How does a small protein grip a surface that is part oily and part charged? This site on an anti-sigma factor antagonist from Mycobacteriaceae combines an exposed strand, hydrophobic helix faces and scattered acidic groups, and a binder must compensate for the water it displaces from each. All structures and outcomes here are computed predictions, with no binding measured.

The target: MASAAVFYPHSQLNECFAEAFESASRLRVHVERSDAAMVLRVGGDIDLSNLASWRCLLGEVSGATVAPGTLIIDIDPAGFLGLCAFTALADTAEDCRRRGINLRLVDTQPALARVIALCQWDDELPIYPSVLAALHP

The starting minibinder: MIKVKQVDGLLVMQNEKGVKLVAIFRGEFNDDYIEAYKVKSLEDYIASDSRLSKLSKENQQKLVDYFKEVAKDL

Predicted starting complex, target first:
Amino acid sequence: MASAAVFYPHSQLNECFAEAFESASRLRVHVERSDAAMVLRVGGDIDLSNLASWRCLLGEVSGATVAPGTLIIDIDPAGFLGLCAFTALADTAEDCRRRGINLRLVDTQPALARVIALCQWDDELPIYPSVLAALHP
Amino acid sequence: MIKVKQVDGLLVMQNEKGVKLVAIFRGEFNDDYIEAYKVKSLEDYIASDSRLSKLSKENQQKLVDYFKEVAKDL
Repeated sequence: MASAAVFYPHSQLNECFAEAFESASRLRVHVERSDAAMVLRVGGDIDLSNLASWRCLLGEVSGATVAPGTLIIDIDPAGFLGLCAFTALADTAEDCRRRGINLRLVDTQPALARVIALCQWDDELPIYPSVLAALHP
Repeated sequence: MIKVKQVDGLLVMQNEKGVKLVAIFRGEFNDDYIEAYKVKSLEDYIASDSRLSKLSKENQQKLVDYFKEVAKDL
């Protein structure tokens, strides 16, 4: 069974590996586990050029989240989010729900909520204005 | 020539071939951004997407119409 610790930031054993992932994927990644939730914060750009890396990251973090539990994905630090990023999030949310994990998005842009509603994903991808709000819905 | 519109955190852009990129975007657009989509149109993108292609025809059209309205003056 492979350890998920390879992708957790701020591990002395994984600092060099985390830097290699961020350079190759063009994503800035911070992961923090709390008693209440796993919190992923993502910066950089997410588009078709790095979609595979985005899906890999979502799989690793969701896989490391203890069920039953909560996975908070804060995409507010991201500068660019193509539509493909949201299909990947919806897929991840469906998989999380099957495992008893509540996936919650954090973002402050009104356009995100509008796009998610147009895509009919309101129920799968609830949006909160902050990580604190997502922890205490 | 790439034409761009940004409003309320939404970025829509197209080029002479009609390729349109739709994104949530917080910064100021500049020429350093790389074209992110290889599809010919928003309709083609929706038809190729595993989730968006499963929306009803009416809802697919609502999505297309929304982004085309945003892009109207490009």

Mutations always refer to the binder. It has 74 residues, so any higher number belongs to the target.

## Histidine in a loop

Binder R51 lies against target T87, A90 and W121 and forms salt bridges with D91 and E94. What does R51H do?

The calculation disfavors it. Histidine keeps the packing and hydrogen-bonds to D91, but both salt bridges vanish, probably because it is shorter and mostly neutral.

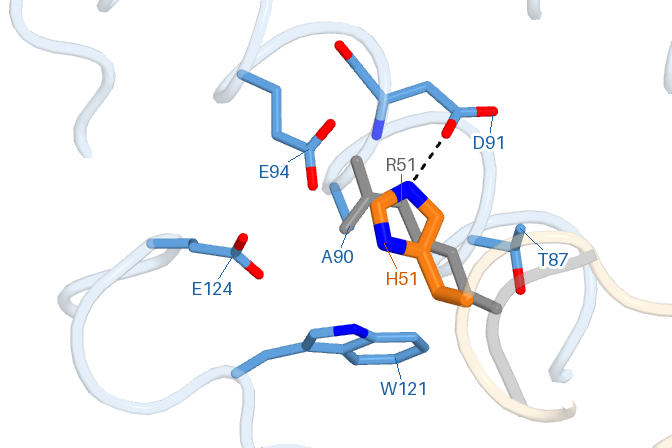
R51H near target D91, E94 and W121, with the old side chain gray, the new one orange and target residues blue. Here and below, any dashes link polar atoms that lie close in one sampled model; only those that persist from model to model count as bonds in the text.

## Tryptophan on the third helix

Binder L63 rests against target L118 and C119. How does the bulkier L63W fare?

It comes out behind in the prediction. Tryptophan trades C119 for L83, while binder F67 loses V115, suggesting that the large ring disturbs neighboring packing.

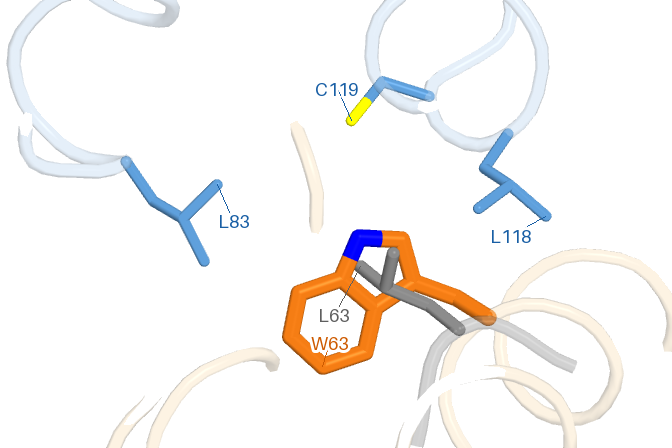
L63W with target L83, L118 and C119.

## A strand and a loop

Binder F25 touches target F80, while R51 pairs with D91 and E94. What follows from F25L + R51K?

This variant is favored and becomes the best design so far. L25 still meets F80, K51 keeps both salt bridges, and binder N59 gains Q120. Both mutations preserve the local chemistry, and neither can be credited alone.

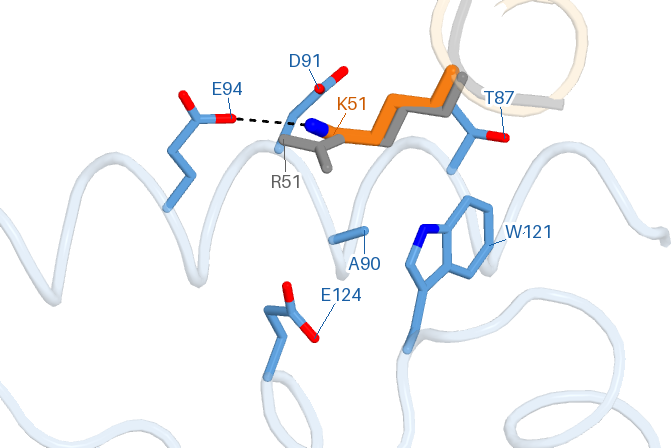
R51K among target T87, D91, E94 and W121.

## Along the third helix

Binder N59 touches target Q120, and Y66 lies against R114 and L118, hydrogen-bonding to the arginine. How does N59T + Y66D compare?

It falls far behind, and no reliable binding arrangement emerges. Losing the tyrosine's broad surface may outweigh any attraction between aspartate and R114, though N59T could also contribute.

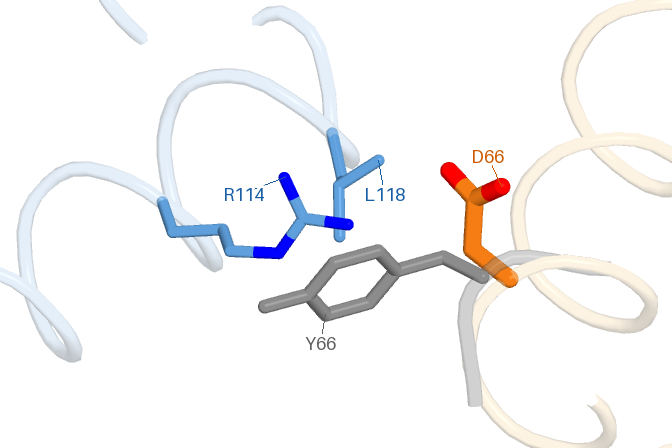
Y66D with target R114 and L118.

## Swapping polarity

Binder L21 grazes target F80, and S50 grazes T87 and D91. Does L21D + S50L matter?

The calculation strongly disfavors it. Neither new residue holds a contact, the binder shifts, and its R26 loses bonds to D76 and G79. Charge on a hydrophobic strand position, or an exposed leucine, may unsettle the binder.

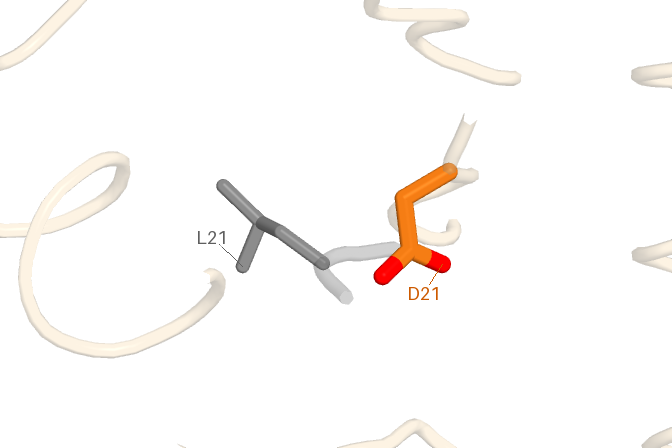
L21D, with the old binder overlaid on the new pose.

## Moving a positive charge

Binder R26 forms salt bridges with target D76 and D107 and hydrogen-bonds to nearby backbone, while L55 touches C119 and Q120. What happens with R26Q + L55K?

The pair comes out behind. In a shifted pose, glutamine keeps several backbone hydrogen bonds but no salt bridges, and K55 finds no lasting partner. Either loss could be responsible.

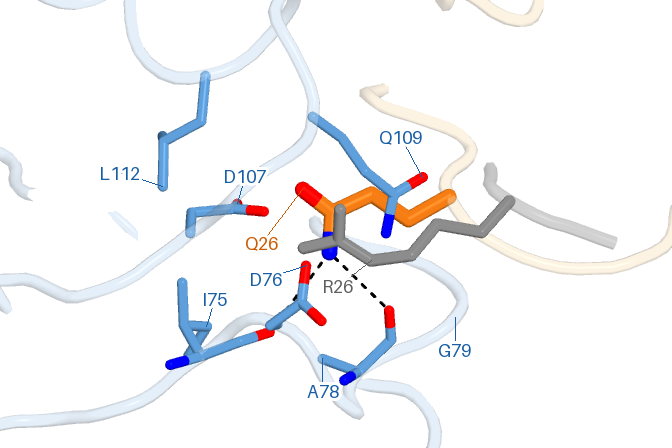
R26Q near target D76, G79 and D107.

## Two stretches of the interface

Binder L25 meets target F80, R26 pairs with D76 and D107, S50 skims T87 and D91, and L52 touches C119 and W121. Where does L25Q + R26L + S50T + L52F land?

It lands behind the best design so far. F52 adds L83, F86 and T87, but the binder moves, Q25 only brushes F80, and L26 and T50 hold no contact. The added packing apparently cannot offset the losses.

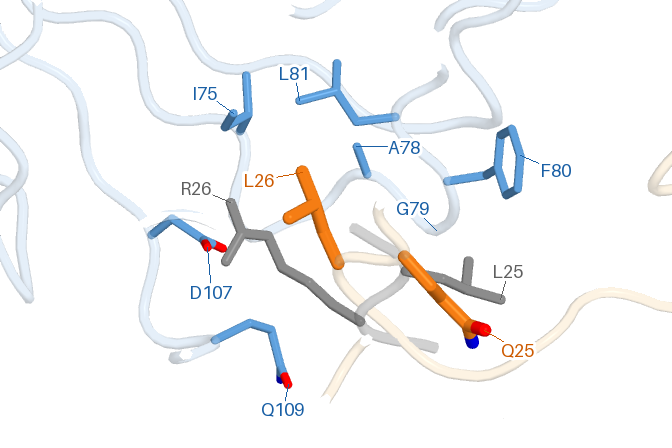
R26L and L25Q near target G79, F80 and D107, with the old binder overlaid on the new pose.

## At the rim

Binder D8 lightly touches target A111, and A36 just reaches target D47. What comes of D8N + A36I?

The prediction puts it far behind. N8 still grazes A111 and I36 settles against target D47 and L48, but binder V22, I24 and R26 each lose a contact. Bulk at the rim may unseat the central strand.

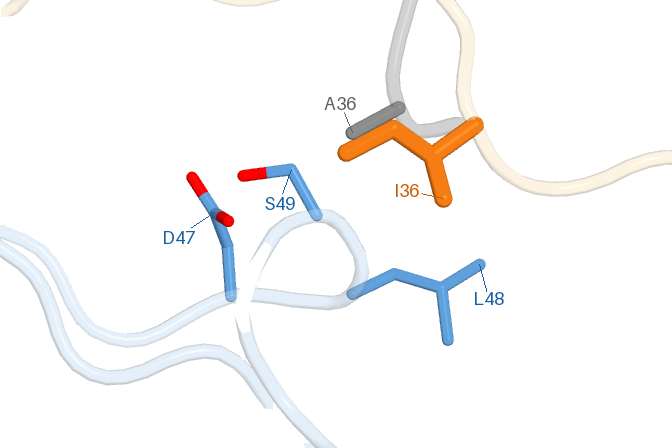
A36I beside target D47, L48 and S49, with the old binder overlaid on the new pose.

## The first strand

Binder Q6 has no lasting contact with the target. Does Q6S change anything?

It is disfavored. Serine makes no contact either, and although binder V22 loses L83, the contacts offer no clear explanation.

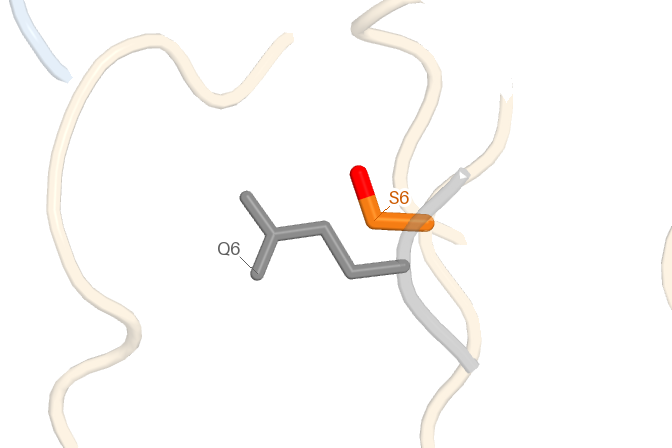
Q6S in the binder.

## A ring on the third strand

Binder I24 pairs its backbone with target L81 and nestles against L81, F86 and A111. How is I24F received?

The calculation favors it, and F24 joins L25 and K51 in the best design so far. The ring keeps those contacts and adds L112 and V115, probably filling the hydrophobic pocket more fully. Binder D8 also gains a backbone hydrogen bond with A111, although K51 loses its D91 salt bridge.

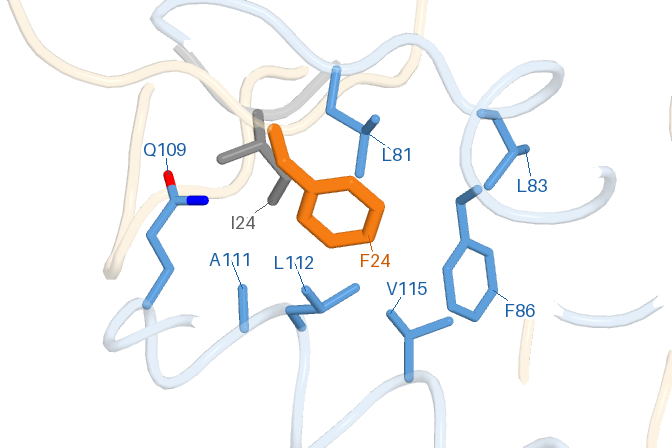
I24F among target L81, F86, L112 and V115.

## Around the edges

Binder L10, A36 and K62 skim target A111, L48 and L118, respectively, while L63 rests on L118 and C119. What about L10E + A36M + K62L + L63M?

This variant comes out far behind, without a dependable pose. No contacts are available to explain it, though glutamate on a formerly hydrophobic strand position is one suspect.

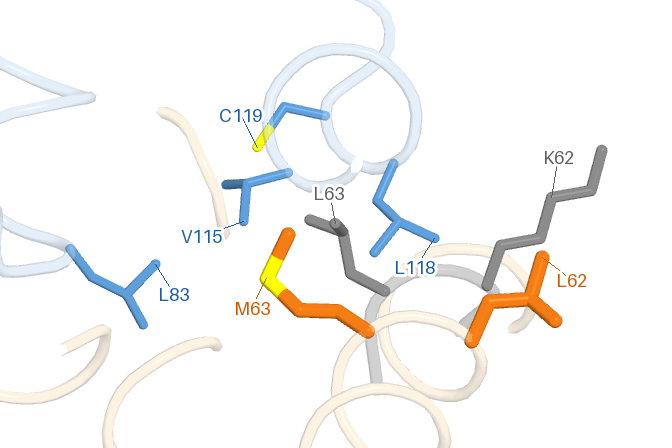
L63M and K62L near target L83, L118 and C119.

## A pair of glutamates

Binder F24 occupies the target's hydrophobic pocket, and R26 engages D76 and D107. What does F24E + R26E bring?

It is heavily disfavored. The binder shifts and neither glutamate holds a contact. Likely reasons are the cost of burying one charge and the repulsion of the other by the target's aspartates.

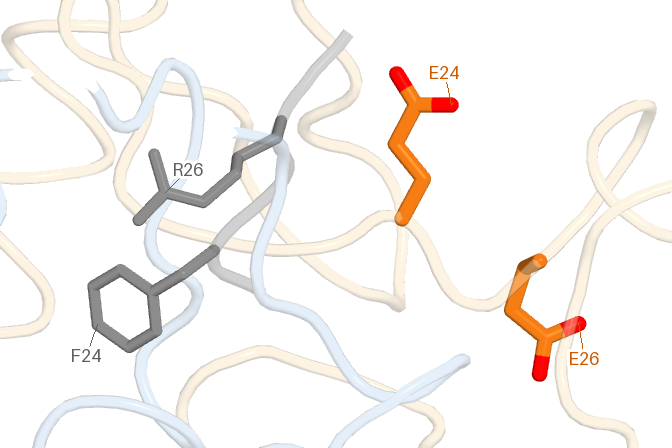
F24E and R26E, with the old binder overlaid on the new pose.

## Tyrosine in, tyrosine out

Binder F24 sits in the pocket, Y45 contacts target L83 and C84, K51 pairs with E94, and K62 grazes L118. How does F24Y + Y45E + K51R + K62I perform?

It trails by a wide margin in the prediction. R51 adds salt bridges and I62 still grazes L118, but E45 loses the hydrogen bond to C84. Y24 gives up its L81 backbone bond and most pocket contacts while bonding to D107, so its hydroxyl may draw the ring toward polar surroundings.

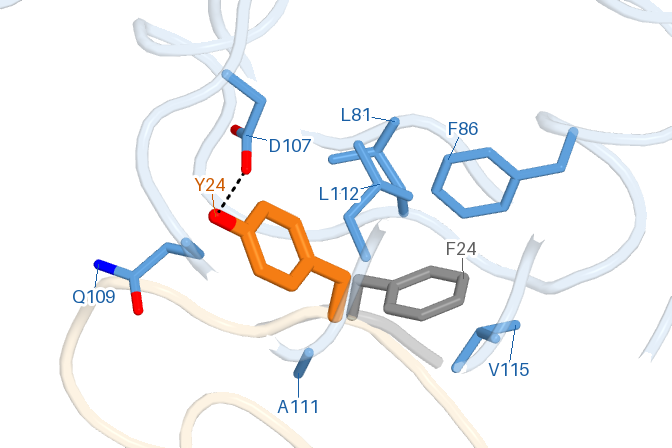
F24Y with target L81, F86, D107 and Q109.

## Across the binding face

Binder L21 touches target F80, R26 pairs with D76 and D107, L55 meets C119 and W121, and L63 meets L118 and C119. What results from L21R + R26K + L55N + L63F?

The calculation disfavors the set. K26 keeps both salt bridges and F63 adds L83, but R21 leaves F80 and N55 trades packing for a hydrogen bond to W121. Lost hydrophobic contact is a plausible cause.

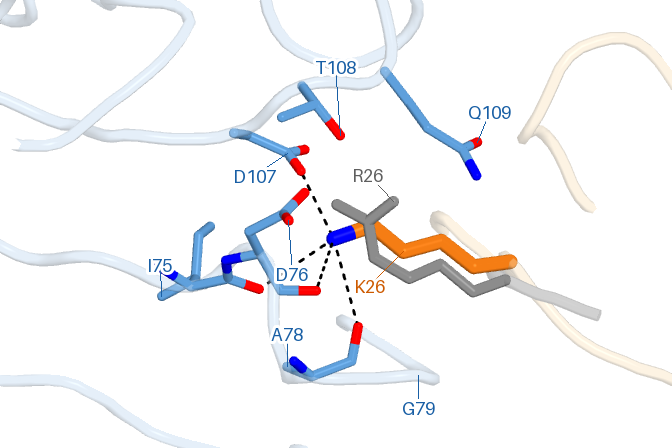
R26K near target D76, D107 and T108.

## The first and third helices

Binder D31, I34 and E35 make no steady contact, while N59 touches and hydrogen-bonds to target Q120. Where does D31E + I34A + E35N + N59Q stand?

It comes out ahead, and all four mutations enter the best design so far. Q59 touches Q120 without the hydrogen bond, and the others remain out of contact, so the interface does not explain the gain.

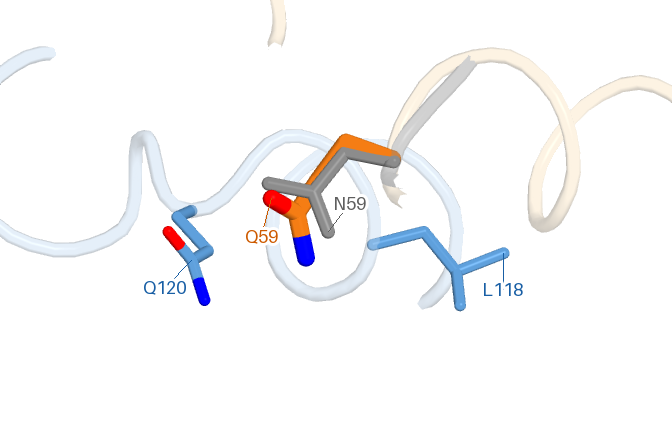
N59Q beside target L118 and Q120.

## A pair of glutamines

Binder V19 has no regular target partner, and L25 leans on target F80. What is the effect of V19Q + L25Q?

The variant is strongly disfavored. Q19 makes no contact and Q25 still meets F80, but binder D8 loses P110 and A111. A polar amide may be a poor partner for that aromatic ring.

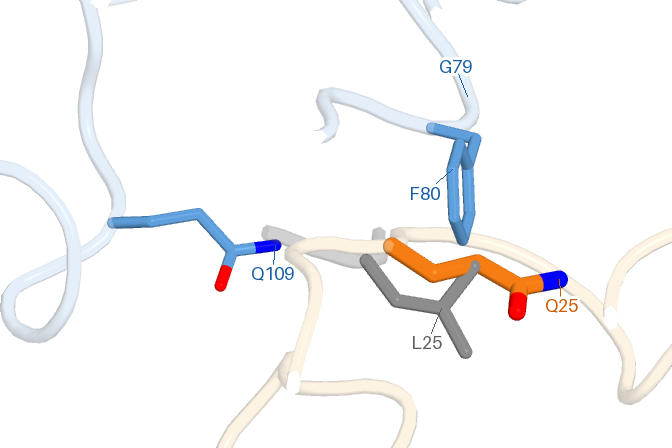
L25Q with target G79, F80 and Q109.

## Revisiting earlier residues

Binder L21 touches target F80, F24 fills the pocket, S50 skims D91, and K51 pairs with E94. How does L21F + F24I + S50E + K51R turn out?

It finishes far behind. F21 keeps F80 and R51 adds salt bridges, but I24 no longer reaches L112 or V115, and E50 sits near the like-charged D91. An underfilled pocket and repulsion may both contribute.

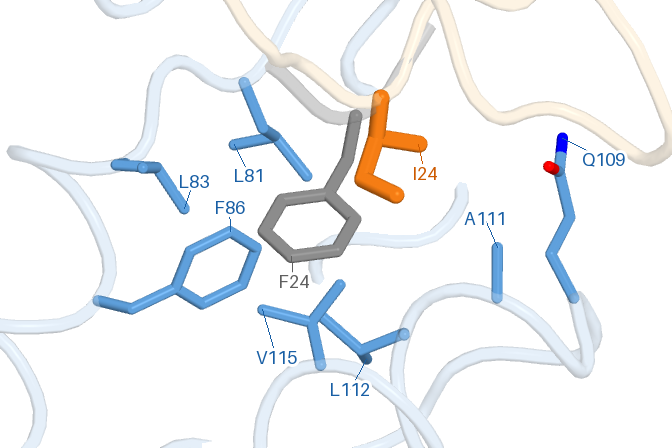
F24I among target L81, F86, L112 and V115.

## Aspartate on the third strand

Binder F24 contacts target L81, F86, A111, L112 and V115. What does F24D do by itself?

The calculation disfavors it sharply. Aspartate holds no contact and the binder moves, probably because a short, charged side chain can neither fill this pocket nor shed its water cheaply.

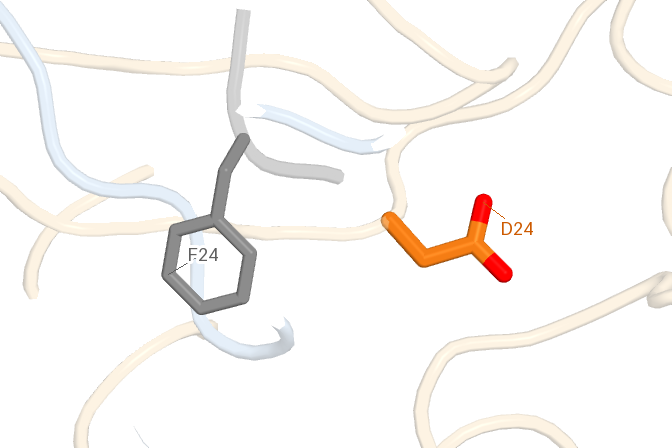
F24D, with the old binder overlaid on the new pose.

## Glutamine on the third strand

Binder L25 lies against target F80. How does L25Q fare alone?

It comes out far behind, so this mutation could account for the result of V19Q + L25Q. Q25 still touches F80, though binder R26 stops packing against G79. The nonpolar character of the F80 contact seems to matter.

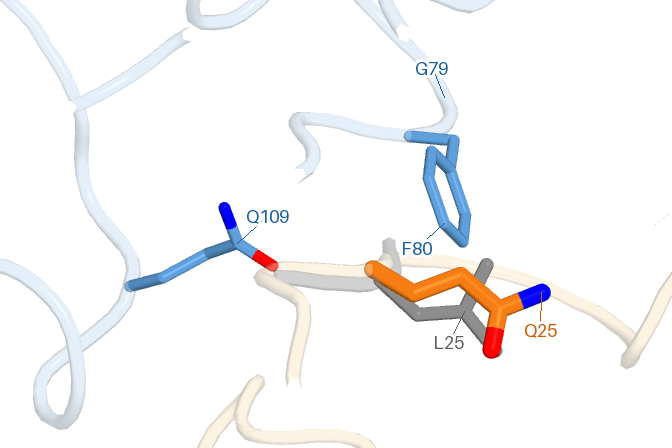
L25Q beside target G79, F80 and Q109.

## What the target asks of a binder

The best design overall carries I24F + F25L + D31E + I34A + E35N + R51K + N59Q and comes out far ahead of the start, with a confidently predicted interface.

Its sequence: MIKVKQVDGLLVMQNEKGVKLVAFLRGEFNEDYANAYKVKSLEDYIASDSKLSKLSKEQQQKLVDYFKEVAKDL

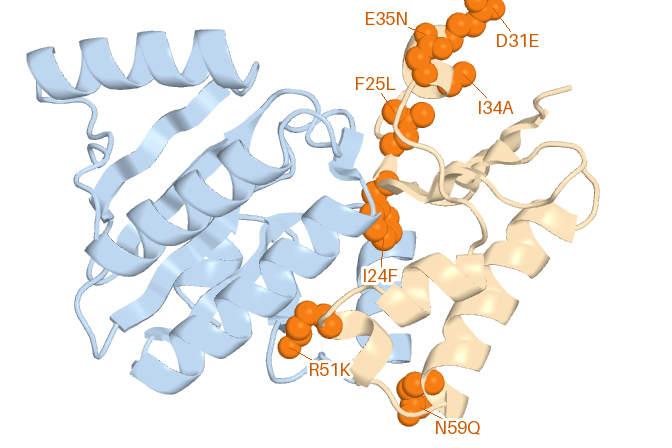
The final complex, with the target pale blue, the binder pale orange and side chains that differ from the start as orange spheres.

The predictions favor a binder strand that pairs with the target backbone at G79, L81 and L83. Along it, they prefer phenylalanine at 24 for the hydrophobic pocket, a nonpolar residue such as leucine at 25 against F80, and a positive charge at 26 toward D76 and D107.

Beyond the strand, they favor a long, positive side chain at 51 near D91 and E94, and leucine over tryptophan at 63. Binder L21, Y45, L55 and Y66 also appear worth keeping, although they change only in combined variants.

The calculation disfavors polar or acidic residues at 24 and 25 and variants that remove the positive charge at 26 or 51. Extra contacts elsewhere do not appear to compensate when the central strand loses its fit.